# Side-chain swaps in an antibody Fv against a DUF2087 protein

How does an antibody grip a surface crowded with arginine? The site on this DUF2087 domain-containing protein from Ornithinimicrobium is mostly helical and carries a run of positive side chains beside leucines and acidic residues. Arginine can pair with a carboxylate, but its flat head and long stem can also lie against a ring, and any charge that gets buried needs a partner.

Target sequence, possibly a single domain: MSIDPTYPYAVPRTFQLAVPEPGCPRTATVLTEILLGDLRCRRRWLRHTQRLGGRQPNQAGVAWVLALTLWERGEIPESRRTLPRSLKDRVSRALNGRLVSASTLALFVDAFDMTEEQEQQLYAAWSADYADVPAGTEFSSLTWRSS

Starting Fv: VH: EVQLQESGPSLVKPSQTLSLTCSVTGDSNTNGFWSWIRKFPGNKLEYMGYINDNDNTEYHPSLKSRISITRDTSKNQYYLQLNSVTTEDTATYYCASDFGDVWGAGTTVTVSS VL: DIVLTQSPATLSVTPGDSVSLSCRASQSVGIELHWYQQKSHESPRLLIKYLDERESGIPSRFSGSGSGTDFTLSINSVETEDFGMYFCQQDKSYPDTFGGGTKLEIK

Structure prediction before any mutation:
């Protein structure tokens, strides 16, 4: 165990470890399992790419599936032929275990027409990840469709 | 460019198994999903199911108990088997790539005594 | 299953007319609504994907519009080669489904 040197004046009241960057690794694992293992989800993103993926689904293919839903909702520009950079970033963050909002996960559920069981699995993983987030980390209020 | 061709019997008796082959030729840049679709007399189209490059399949729920889609990668062929056919299975059967951007020519199968 | 209802069942027109073919979904399919043409003795041909995106090689007289549950295929100035069957198809929700078709025929 190591002591975080950012507290030079104190005998620690609690043991402090070097903390890795906050993220959602459990969420990324479940999301990847769904997008690769569920044939219907995999079929949907494969329609937008010539690359079959590997240990992760093809991120551009996934982003196109999300874009279809956002275009339907009017939430991104009418150019449906070009992916917004911010959407590509959202997909990359979600699949690589970075912090993600509940609204991003709800978008995945809606865009891929995921089952209630899959949605519950994602919510559970996301809740577990957020239990590990240090106090004081700012993020938008959570609205989860099924809870 | 990808070309698809269906082959198999044109007549099958009730209660038998319908077996069709889809032969794929040409340079394939598809996403690895191949489908079977049929068109009934009266022009109703029905999506039957698909298979991917990992032999994973998904079938229309109404057909799930009697359909099988398989493949042979060495021959670049895809197969449809439909068990226990009735006259209601009389249709033109198509194979197609992806969500329907390449179709075979179709083969008409009549189920009759 | 999502039901797609096409109307009219038959549309009789003279070459040069402009026409609209309707497809209605029993629940929203967003923009995941596609159009196929099938001429006699031919296999279906994809015309329009994702509501309004013409497939390569499709003439500009074909266009798609609509959203959610109400969709239209428009053919501006029908040509003799356009007569045949037209089907809408959705792949938003499994299983994929097709509409019952509209027959476009010469008046």
């Amino acid at each position: 165990m190591s002591i975080d040197p950012t507290y030079p004046y104190a005998v620690p009241r609690t043991f402090q470890l070097a903390v890795p960057e906050p993220g959602c690794p459990r969420t990324a694992t479940v999301l990847t399992e769904i997008l690769l293992g569920d044939l219907r989800c995999r079929r949907r993103w494969l329609r937008h790419t010539q690359r079959l993926g590997g240990r992760q689904p093809n991120q551009a293919g996934v982003a196109w599936v999300l874009a279809l839903t956002l275009w339907e909702r009017g939430e991104i520009p009418e150019s449906r032929r070009t992916l917004p950079r911010s959407l590509k970033d959202r997909v990359s963050r979600a699949l690589n275990g970075r912090l993600v909002s509940a609204s991003t996960l709800a978008l995945f559920v809606d865009a891929f027409d995921m089952t209630e069981e899959q949605e519950q699995q994602l919510y559970a993983a996301w809740s577990a990840d957020y239990a590990d987030v240090p106090a004081g980390t700012e993020f938008s209020s959570l609205t989860w469709r099924s809870s | 460019e990808v070309q698809l061709q269906e082959s198999g019997p044109s007549l099958v008796k009730p209660s038998q198994t319908l077996s069709l082959t889809c032969s794929v030729t040409g340079d394939s840049n598809t996403n690895g999903f191949w489908s079977w679709i049929r068109k009934f007399p009266g022009n109703k189209l029905e999506y039957m199911g698909y298979i991917n490059d990992n032999d994973n399949t998904e079938y229309h729920p109404s057909l799930k108990s009697r359909i099988s889609i398989t493949r042979d990668t060495s021959k670049n062929q895809y197969y449809l088997q439909l068990n226990s056919v009735t006259t209601e299975d009389t249709a033109t059967y198509y194979c197609a790539s992806d969500f329907g951007d390449v179709w075979g020519a179709g083969t008409t199968v009549t189920v009759s005594s | 299953d999502i039901v797609l209802t096409q109307s009219p069942a038959t549309l009789s027109v003279t070459p040069g007319d402009s026409v609209s073919l309707s497809c209605r979904a029993s629940q929203s399919v967003g923009i995941e609504l596609h159009w196929y043409q099938q001429k006699s003795h031919e296999s279906p041909r994809l015309l329009i994907k994702y509501l309004d995106e013409r497939e390569s090689g499709i003439p500009s007289r074909f266009s798609g519009s609509g959203s959610g549950t109400d969709f239209t295929l428009s053919i501006n100035s029908v040509e003799t080669e356009d007569f045949g069957m037209y089907f809408c198809q959705q792949d938003k929700s499994y299983p994929d489904t097709f509409g019952g078709g509209t027959k476009l025929e010469i008046k």

Nothing here is measured at the bench: all structures and binding effects are model predictions. Binder residues carry H: for the heavy chain or L: for the light chain, and target residues have no prefix. Numbering runs sequentially along each chain, without an antibody numbering scheme.

At the start, H:E58 pairs with R40, L:E32 with R44, L:D52 with R80, and L:D96 with R43 and R47. H:D98 and L:D91 also pair with R47, while aromatic side chains cover nearby surface. Each mutant is built on and compared with the template, meaning the best design so far.

## Mutant 1: H:Y50N, H:T57L and H:D98Y

What H:Y50N, H:T57L and H:D98Y do, basically, is reduce predicted binding by a large margin. In the template, H:Y50 of CDR-H2 lies against L39 and R43, H:T57 only grazes L39, and H:D98 of CDR-H3 forms a salt bridge with R47.

The mutant cannot be placed reliably on the target, so its new contacts are unknown. Giving up a ring and a charge pair together may be too costly, but no single swap can be blamed. The template stays.

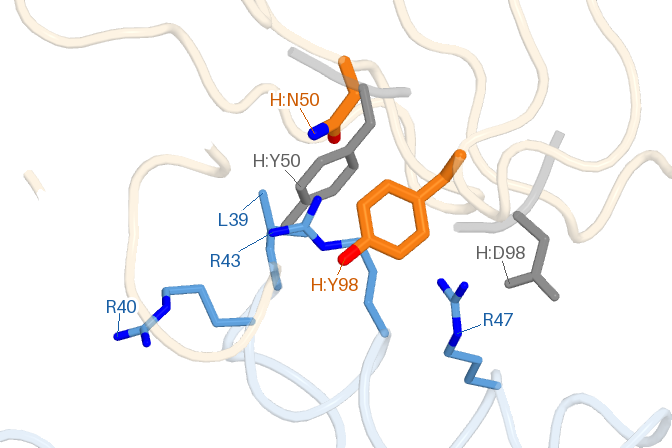
H:D98Y and H:Y50N near L39, R40, R43 and R47, with old side chains in gray, new ones in orange and target residues in blue. Each close-up shows one of several predicted models, with close polar atoms joined by dashes; only those that persist from model to model count as bonds in the text.

## Mutant 2: H:Y50S and L:S28G

Following H:Y50S and L:S28G, the modelled complex is much less stable. Serine cannot span the surface that H:Y50 covers on L39 and R43, and glycine lacks the hydroxyl that L:S28 in CDR-L1 uses to hydrogen bond with E72.

Again no trustworthy binding orientation emerges. The swaps remove contacts on opposite sides of the site, and their separate costs cannot be read from this pair. Neither is kept.

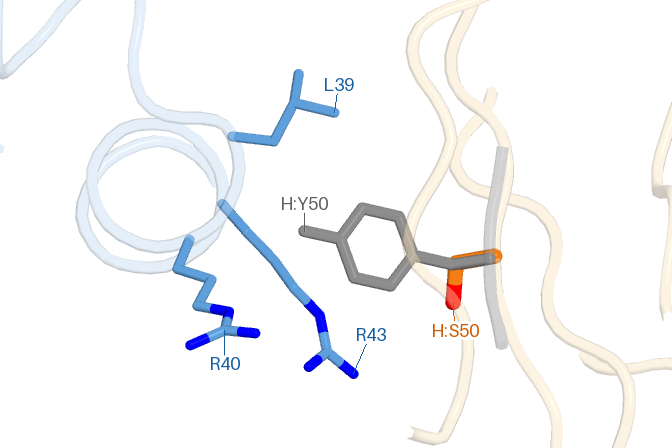
H:Y50S, laid onto the template's pose, beside L39, R40 and R43.

## Mutant 3: H:G32H, L:I31V and L:K92R

The model says H:G32H, L:I31V and L:K92R strengthen the interface. In CDR-H1, a glycine with no lasting contact becomes a histidine that hydrogen bonds with Q50. L:V31 keeps the isoleucine's contact with L68 and adds E72. In CDR-L3, L:R92 retains the backbone hydrogen bond to R44, rests against that residue and forms a salt bridge with D113, which may offset having two positive charges so close.

The Fv also shifts. H:E58 gains salt bridges with R43 and R47, while H:F33 and H:Y47 lose R43 and H:Y50 loses L39. The credit belongs to the set, and all three swaps enter the template.

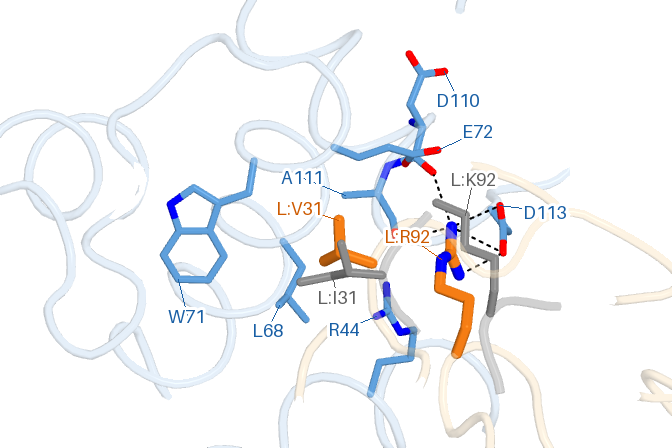
L:K92R and L:I31V among R44, L68, W71, E72, D110, A111 and D113.

## Mutant 4: L:E32Y

L:E32Y is worth a look, because it improves predicted binding. The CDR-L1 glutamate forms a salt bridge with R44 and touches L68. Tyrosine gives up that charge pair and lies against R44 instead, which suggests that this arginine is better served by a broad ring than by a counter-charge.

The pose moves again, so some of the gain may be indirect. H:H32 reaches L52, and H:F33 and H:Y47 recover R43, while H:E58 lets go of R43 and R47. L:Y32 is carried forward.

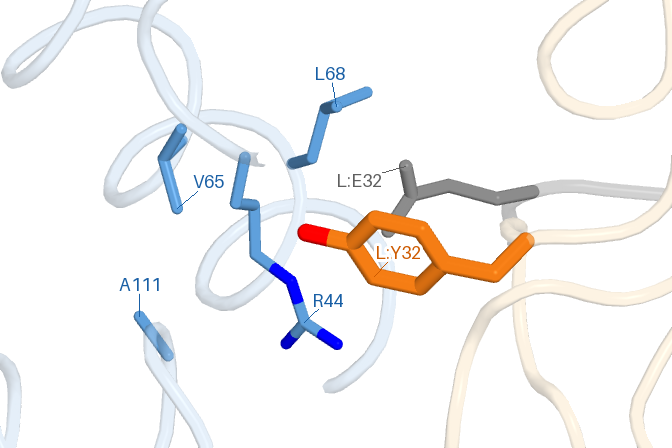
L:E32Y with R44, V65, L68 and A111.

## Mutant 5: H:F33Q, L:Y32I and L:D91W

What H:F33Q, L:Y32I and L:D91W do, basically, is cut predicted binding sharply. They remove the CDR-H1 ring that covers R43 and L46, the tyrosine against R44, and the CDR-L3 aspartate paired with R47.

The model finds no dependable placement for this mutant. Losing two aromatic contacts while fitting in a bulky tryptophan plausibly disrupts the center of the interface, though the effects are not separated. The template is unchanged.

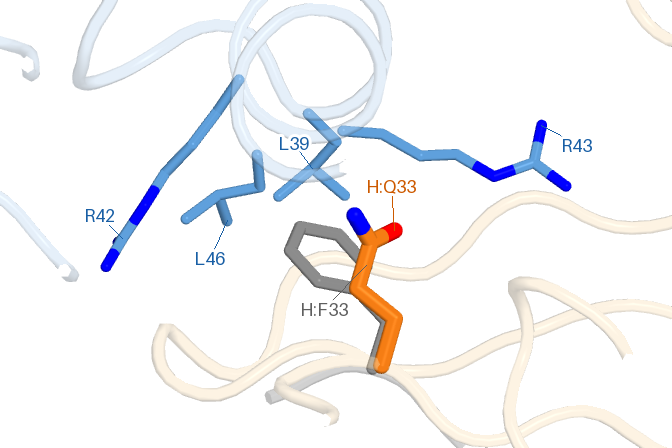
H:F33Q, superimposed on the template's pose, with L39, R42, R43 and L46.

## Mutant 6: H:E58D and L:V31L

Following H:E58D and L:V31L, the computed complex is more stable. The shorter acid in CDR-H2 keeps its contact and salt bridge with R40 but no longer reaches L39. L:V31, which in this template touches L68 and W71, becomes a leucine against L68 and E72.

Nearby, L:R92 gains a hydrogen bond to the backbone of D110, and L:S93 gains one to D113. Both swaps preserve chemistry while changing reach, which may let CDR-L3 settle against this acidic patch. They join the template together.

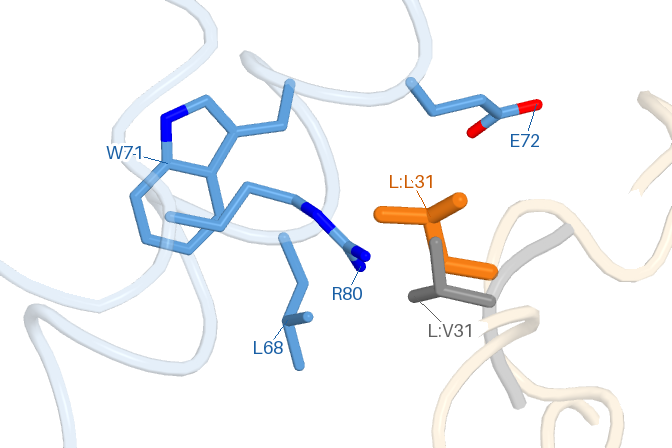
L:V31L next to L68, W71, E72 and R80.

## Mutant 7: H:N52K

The model says H:N52K leaves the interface about as strong as before. The CDR-H2 asparagine only brushes L39 and R42, and lysine only brushes L39. Contacts of H:T30 with Q50 and H:H32 with L52 disappear at no evident cost.

This position probably sits too far out for an added positive charge to matter. The template keeps asparagine.

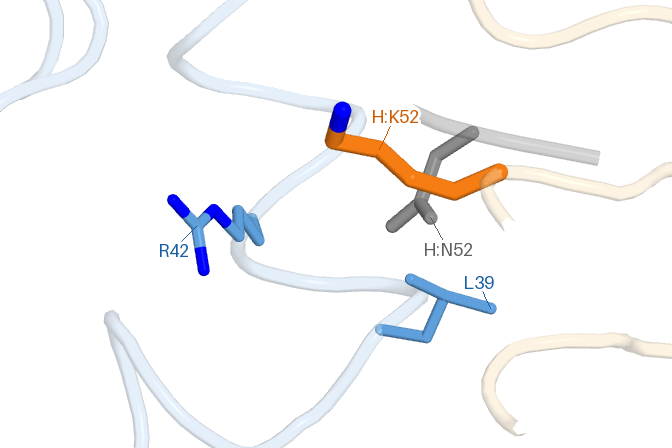
H:N52K beside L39 and R42.

## Mutant 8: H:Y50R, L:D52Y and L:D91Y

H:Y50R, L:D52Y and L:D91Y are worth a look, because together they severely impair predicted binding. An arginine replaces the ring against R43, and tyrosines replace the aspartates paired with R80 and R47.

No reliable pose results. All three swaps make the binder more positive in front of an already positive surface, so their combined charge is a reasonable suspect. None is kept.

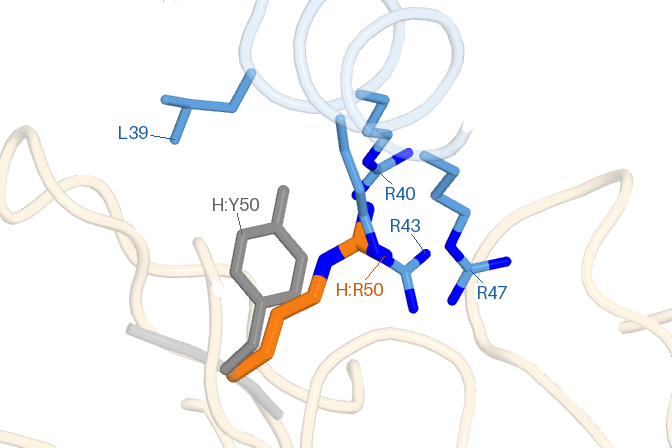
H:Y50R, overlaid on the template's pose, with L39, R40, R43 and R47.

## Mutant 9: L:Y50R

What L:Y50R does, basically, is reduce predicted binding. This CDR-L2 tyrosine lies against H48 and L68 and makes a backbone hydrogen bond with R80. Arginine retains only the L68 contact.

Because the swap comes alone, the loss traces to this position. A flexible cation probably fills the space less well than a ring, and R47 and R80 make unwelcoming neighbors. Tyrosine stays.

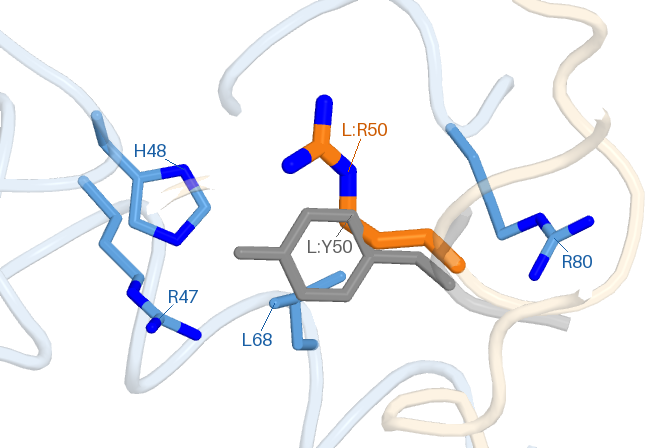
L:Y50R among R47, H48, L68 and R80.

## Mutant 10: H:Y50S

Following H:Y50S alone, the modelled complex is about equally stable. The tyrosine rests on R43, whereas serine hardly reaches L39 or R43. H:Y47 now lies against R43, L:H34 hydrogen bonds with R47 and L:R92 pairs with E72. These may compensate for the missing ring and for other losses, including the salt bridge from H:D58 to R40.

The ring is therefore dispensable in this template. The large drop in mutant 2 may reflect L:S28G, the combination or the earlier background. With no gain, the swap is not adopted.

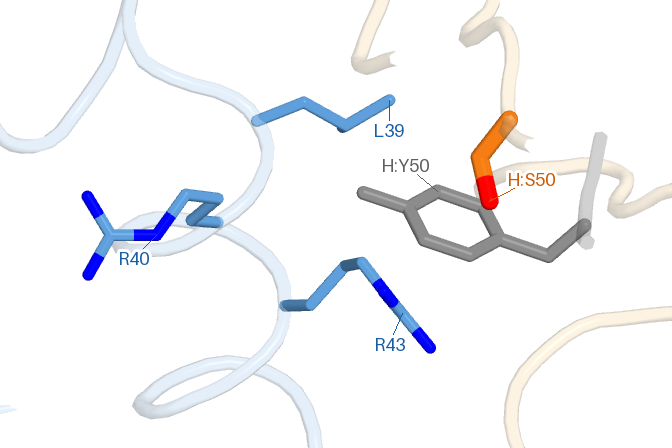
H:Y50S with L39, R40 and R43.

## Mutant 11: L:Y32N, L:D52S and L:Y94M

The model says L:Y32N, L:D52S and L:Y94M weaken the interface. L:Y32 by now covers both R44 and L68, while asparagine only skims R44. L:S52 reduces the salt bridge with R80 to a hydrogen bond, although L:E53 steps in to pair with that arginine. L:M94 stays against R40, as the tyrosine does, and L:D91 loses its backbone hydrogen bond to R44.

Poorer coverage of R44 is a likely contributor, in line with mutant 4, but it is not isolated here. The template stands.

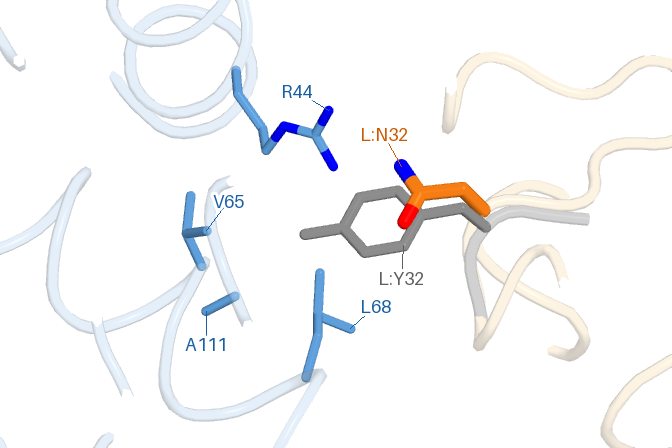
L:Y32N near R44, V65, L68 and A111.

## Mutant 12: L:L31Q and L:R92N

L:L31Q and L:R92N are worth a look, because they greatly impair predicted binding. Glutamine keeps the leucine's contact with L68 and adds a hydrogen bond to R47, but loses E72. L:N92 preserves the backbone hydrogen bond to R44 while giving up the arginine's salt bridge and hydrogen bond with D110.

The new hydrogen bond and the relief of like-charge crowding at R44 are evidently not enough. A greasy side chain by L68, a long cation reaching the acidic patch, or both seem to matter more. Both swaps are dropped.

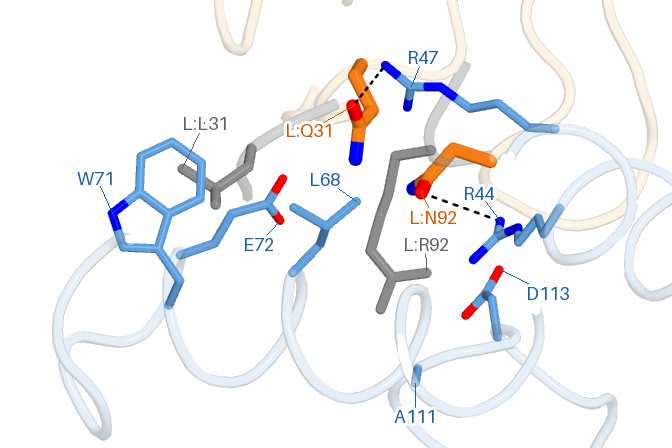
L:R92N and L:L31Q with R44, R47, L68, W71, E72, A111 and D113.

## Mutant 13: L:S28Y and L:Y50D

What L:S28Y and L:Y50D do, basically, is lower predicted binding steeply. L:Y28 leans on E72, which the serine now hardly reaches. L:D50, however, loses the tyrosine's hold on H48, L68 and R80, and makes only glancing contact with R47, H48 and R81. L:R92 gains a salt bridge with E72, but the hydrogen bonds from L:D91 to R44 and L:R92 to D110 vanish.

Both charges have now appeared at L:50 in weaker mutants, which suggests that ring shape counts here, although L:S28Y may share the cost. The template stays.

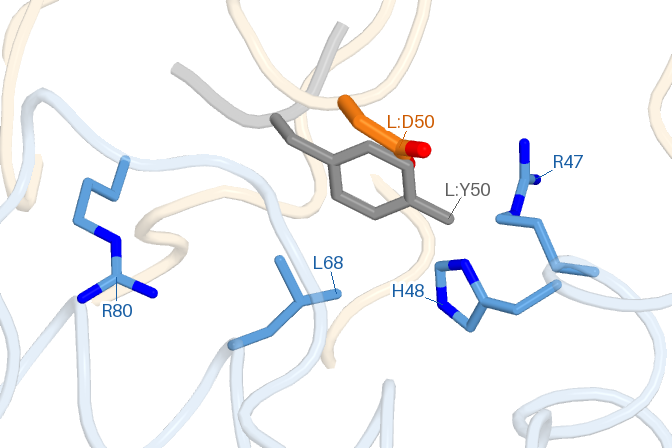
L:Y50D beside R47, H48, L68 and R80.

## Mutant 14: H:T57I, H:D58G and L:S93D

Following H:T57I, H:D58G and L:S93D, the predicted complex is less stable. H:I57 remains at the fringe of L39, like the threonine. H:G58 abandons R40 and its salt bridge. L:D93 loses the serine's hydrogen bond to D113 and only grazes R40, while L:R92 moves from D110 to E72.

An acid beside D113 may repel the loop, and R40 is left with less support. Mutant 10 loses the same R40 salt bridge without penalty, so that loss alone is an incomplete explanation. None of these swaps is retained.

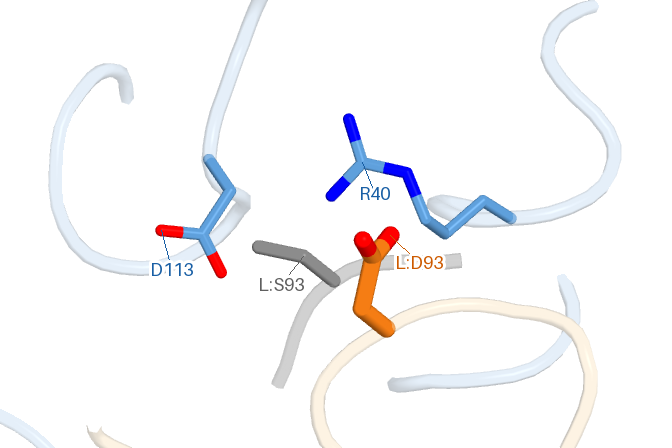
L:S93D with R40 and D113.

## Mutant 15: L:S28L, L:Y50F and L:R92K

The model says L:S28L, L:Y50F and L:R92K leave interface strength essentially intact. L:L28 makes no lasting contact, where serine has only a marginal one with E72. L:F50 keeps H48 and L68 and adds R47, though the hydrogen bond with R80 goes. L:K92 keeps the backbone bond to R44 and pairs with E72 in place of D110. H:F99 and L:H34 gain hydrogen bonds with R47.

This fits the idea that L:50 needs a ring more than a hydroxyl, and that either long cation can serve at L:92. The template is not replaced.

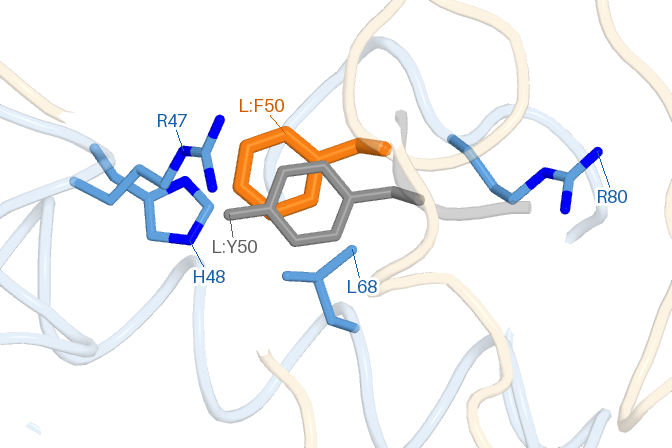
L:Y50F among R47, H48, L68 and R80.

## Mutant 16: L:D91Y

L:D91Y is worth a look, because it doesn't appreciably move predicted binding. The aspartate has a salt bridge with R47 and a backbone hydrogen bond to R44. Tyrosine trades both for contact along R47, and H:H32 gains a hydrogen bond to the backbone of Q50.

A ring can apparently stand in for this acid, perhaps because L:D96 still offers R47 a counter-charge. This swap by itself is thus unlikely to explain mutant 8. The template keeps aspartate.

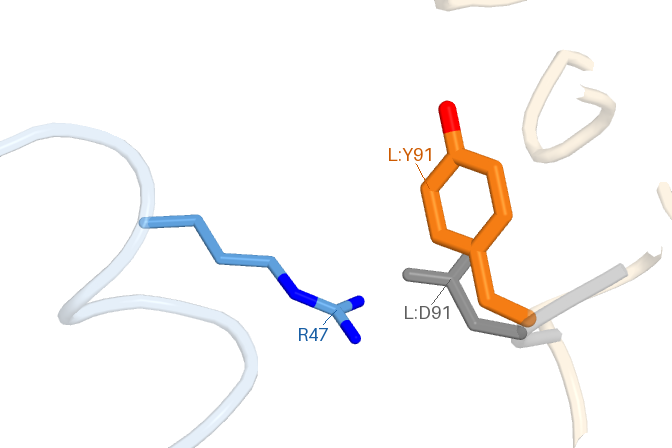
L:D91Y next to R47.

## The resulting design

The best design overall is mutant 6, which differs from the start by H:G32H, H:E58D, L:I31L, L:E32Y and L:K92R. It is predicted to bind far better than the starting Fv, and its interface is modelled with confidence.

Final Fv: VH: EVQLQESGPSLVKPSQTLSLTCSVTGDSNTNHFWSWIRKFPGNKLEYMGYINDNDNTDYHPSLKSRISITRDTSKNQYYLQLNSVTTEDTATYYCASDFGDVWGAGTTVTVSS VL: DIVLTQSPATLSVTPGDSVSLSCRASQSVGLYLHWYQQKSHESPRLLIKYLDERESGIPSRFSGSGSGTDFTLSINSVETEDFGMYFCQQDRSYPDTFGGGTKLEIK

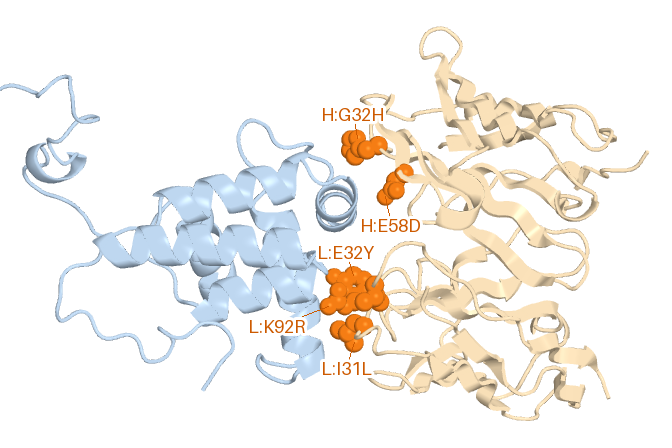
The whole final complex, with the target in pale blue, the binder in pale orange and side chains that differ from the start as orange spheres.

## What this target wants from a binder

The predictions favor meeting the arginines with a mixture of rings and acids. The clearest evidence, from single swaps, supports tyrosine at L:32 against R44 and an aromatic at L:50 against H48 and L68, where phenylalanine also appears acceptable. H:F33, H:F99 and L:Y94 cover R43, R47 and R40 in the final model, and H:D58, L:D52 and L:D96 supply counter-charges for R40, R80, R43 and R47, though none of these is tested alone.

At the edges, the favored combinations have an aliphatic side chain at L:31 by L68, a long cation at L:92 reaching D110, D113 or E72, serine at L:93 by D113, and histidine at H:32 near Q50 and L52. H:50, H:52 and L:91 each tolerate the one swap tried singly there.

The predictions disfavor a charge in place of the L:50 ring. More tentatively, they disfavor small polar residues at L:32, amides at both L:31 and L:92, and an acid beside D113. Above all, they argue against stripping several rings or acids from the interface at once.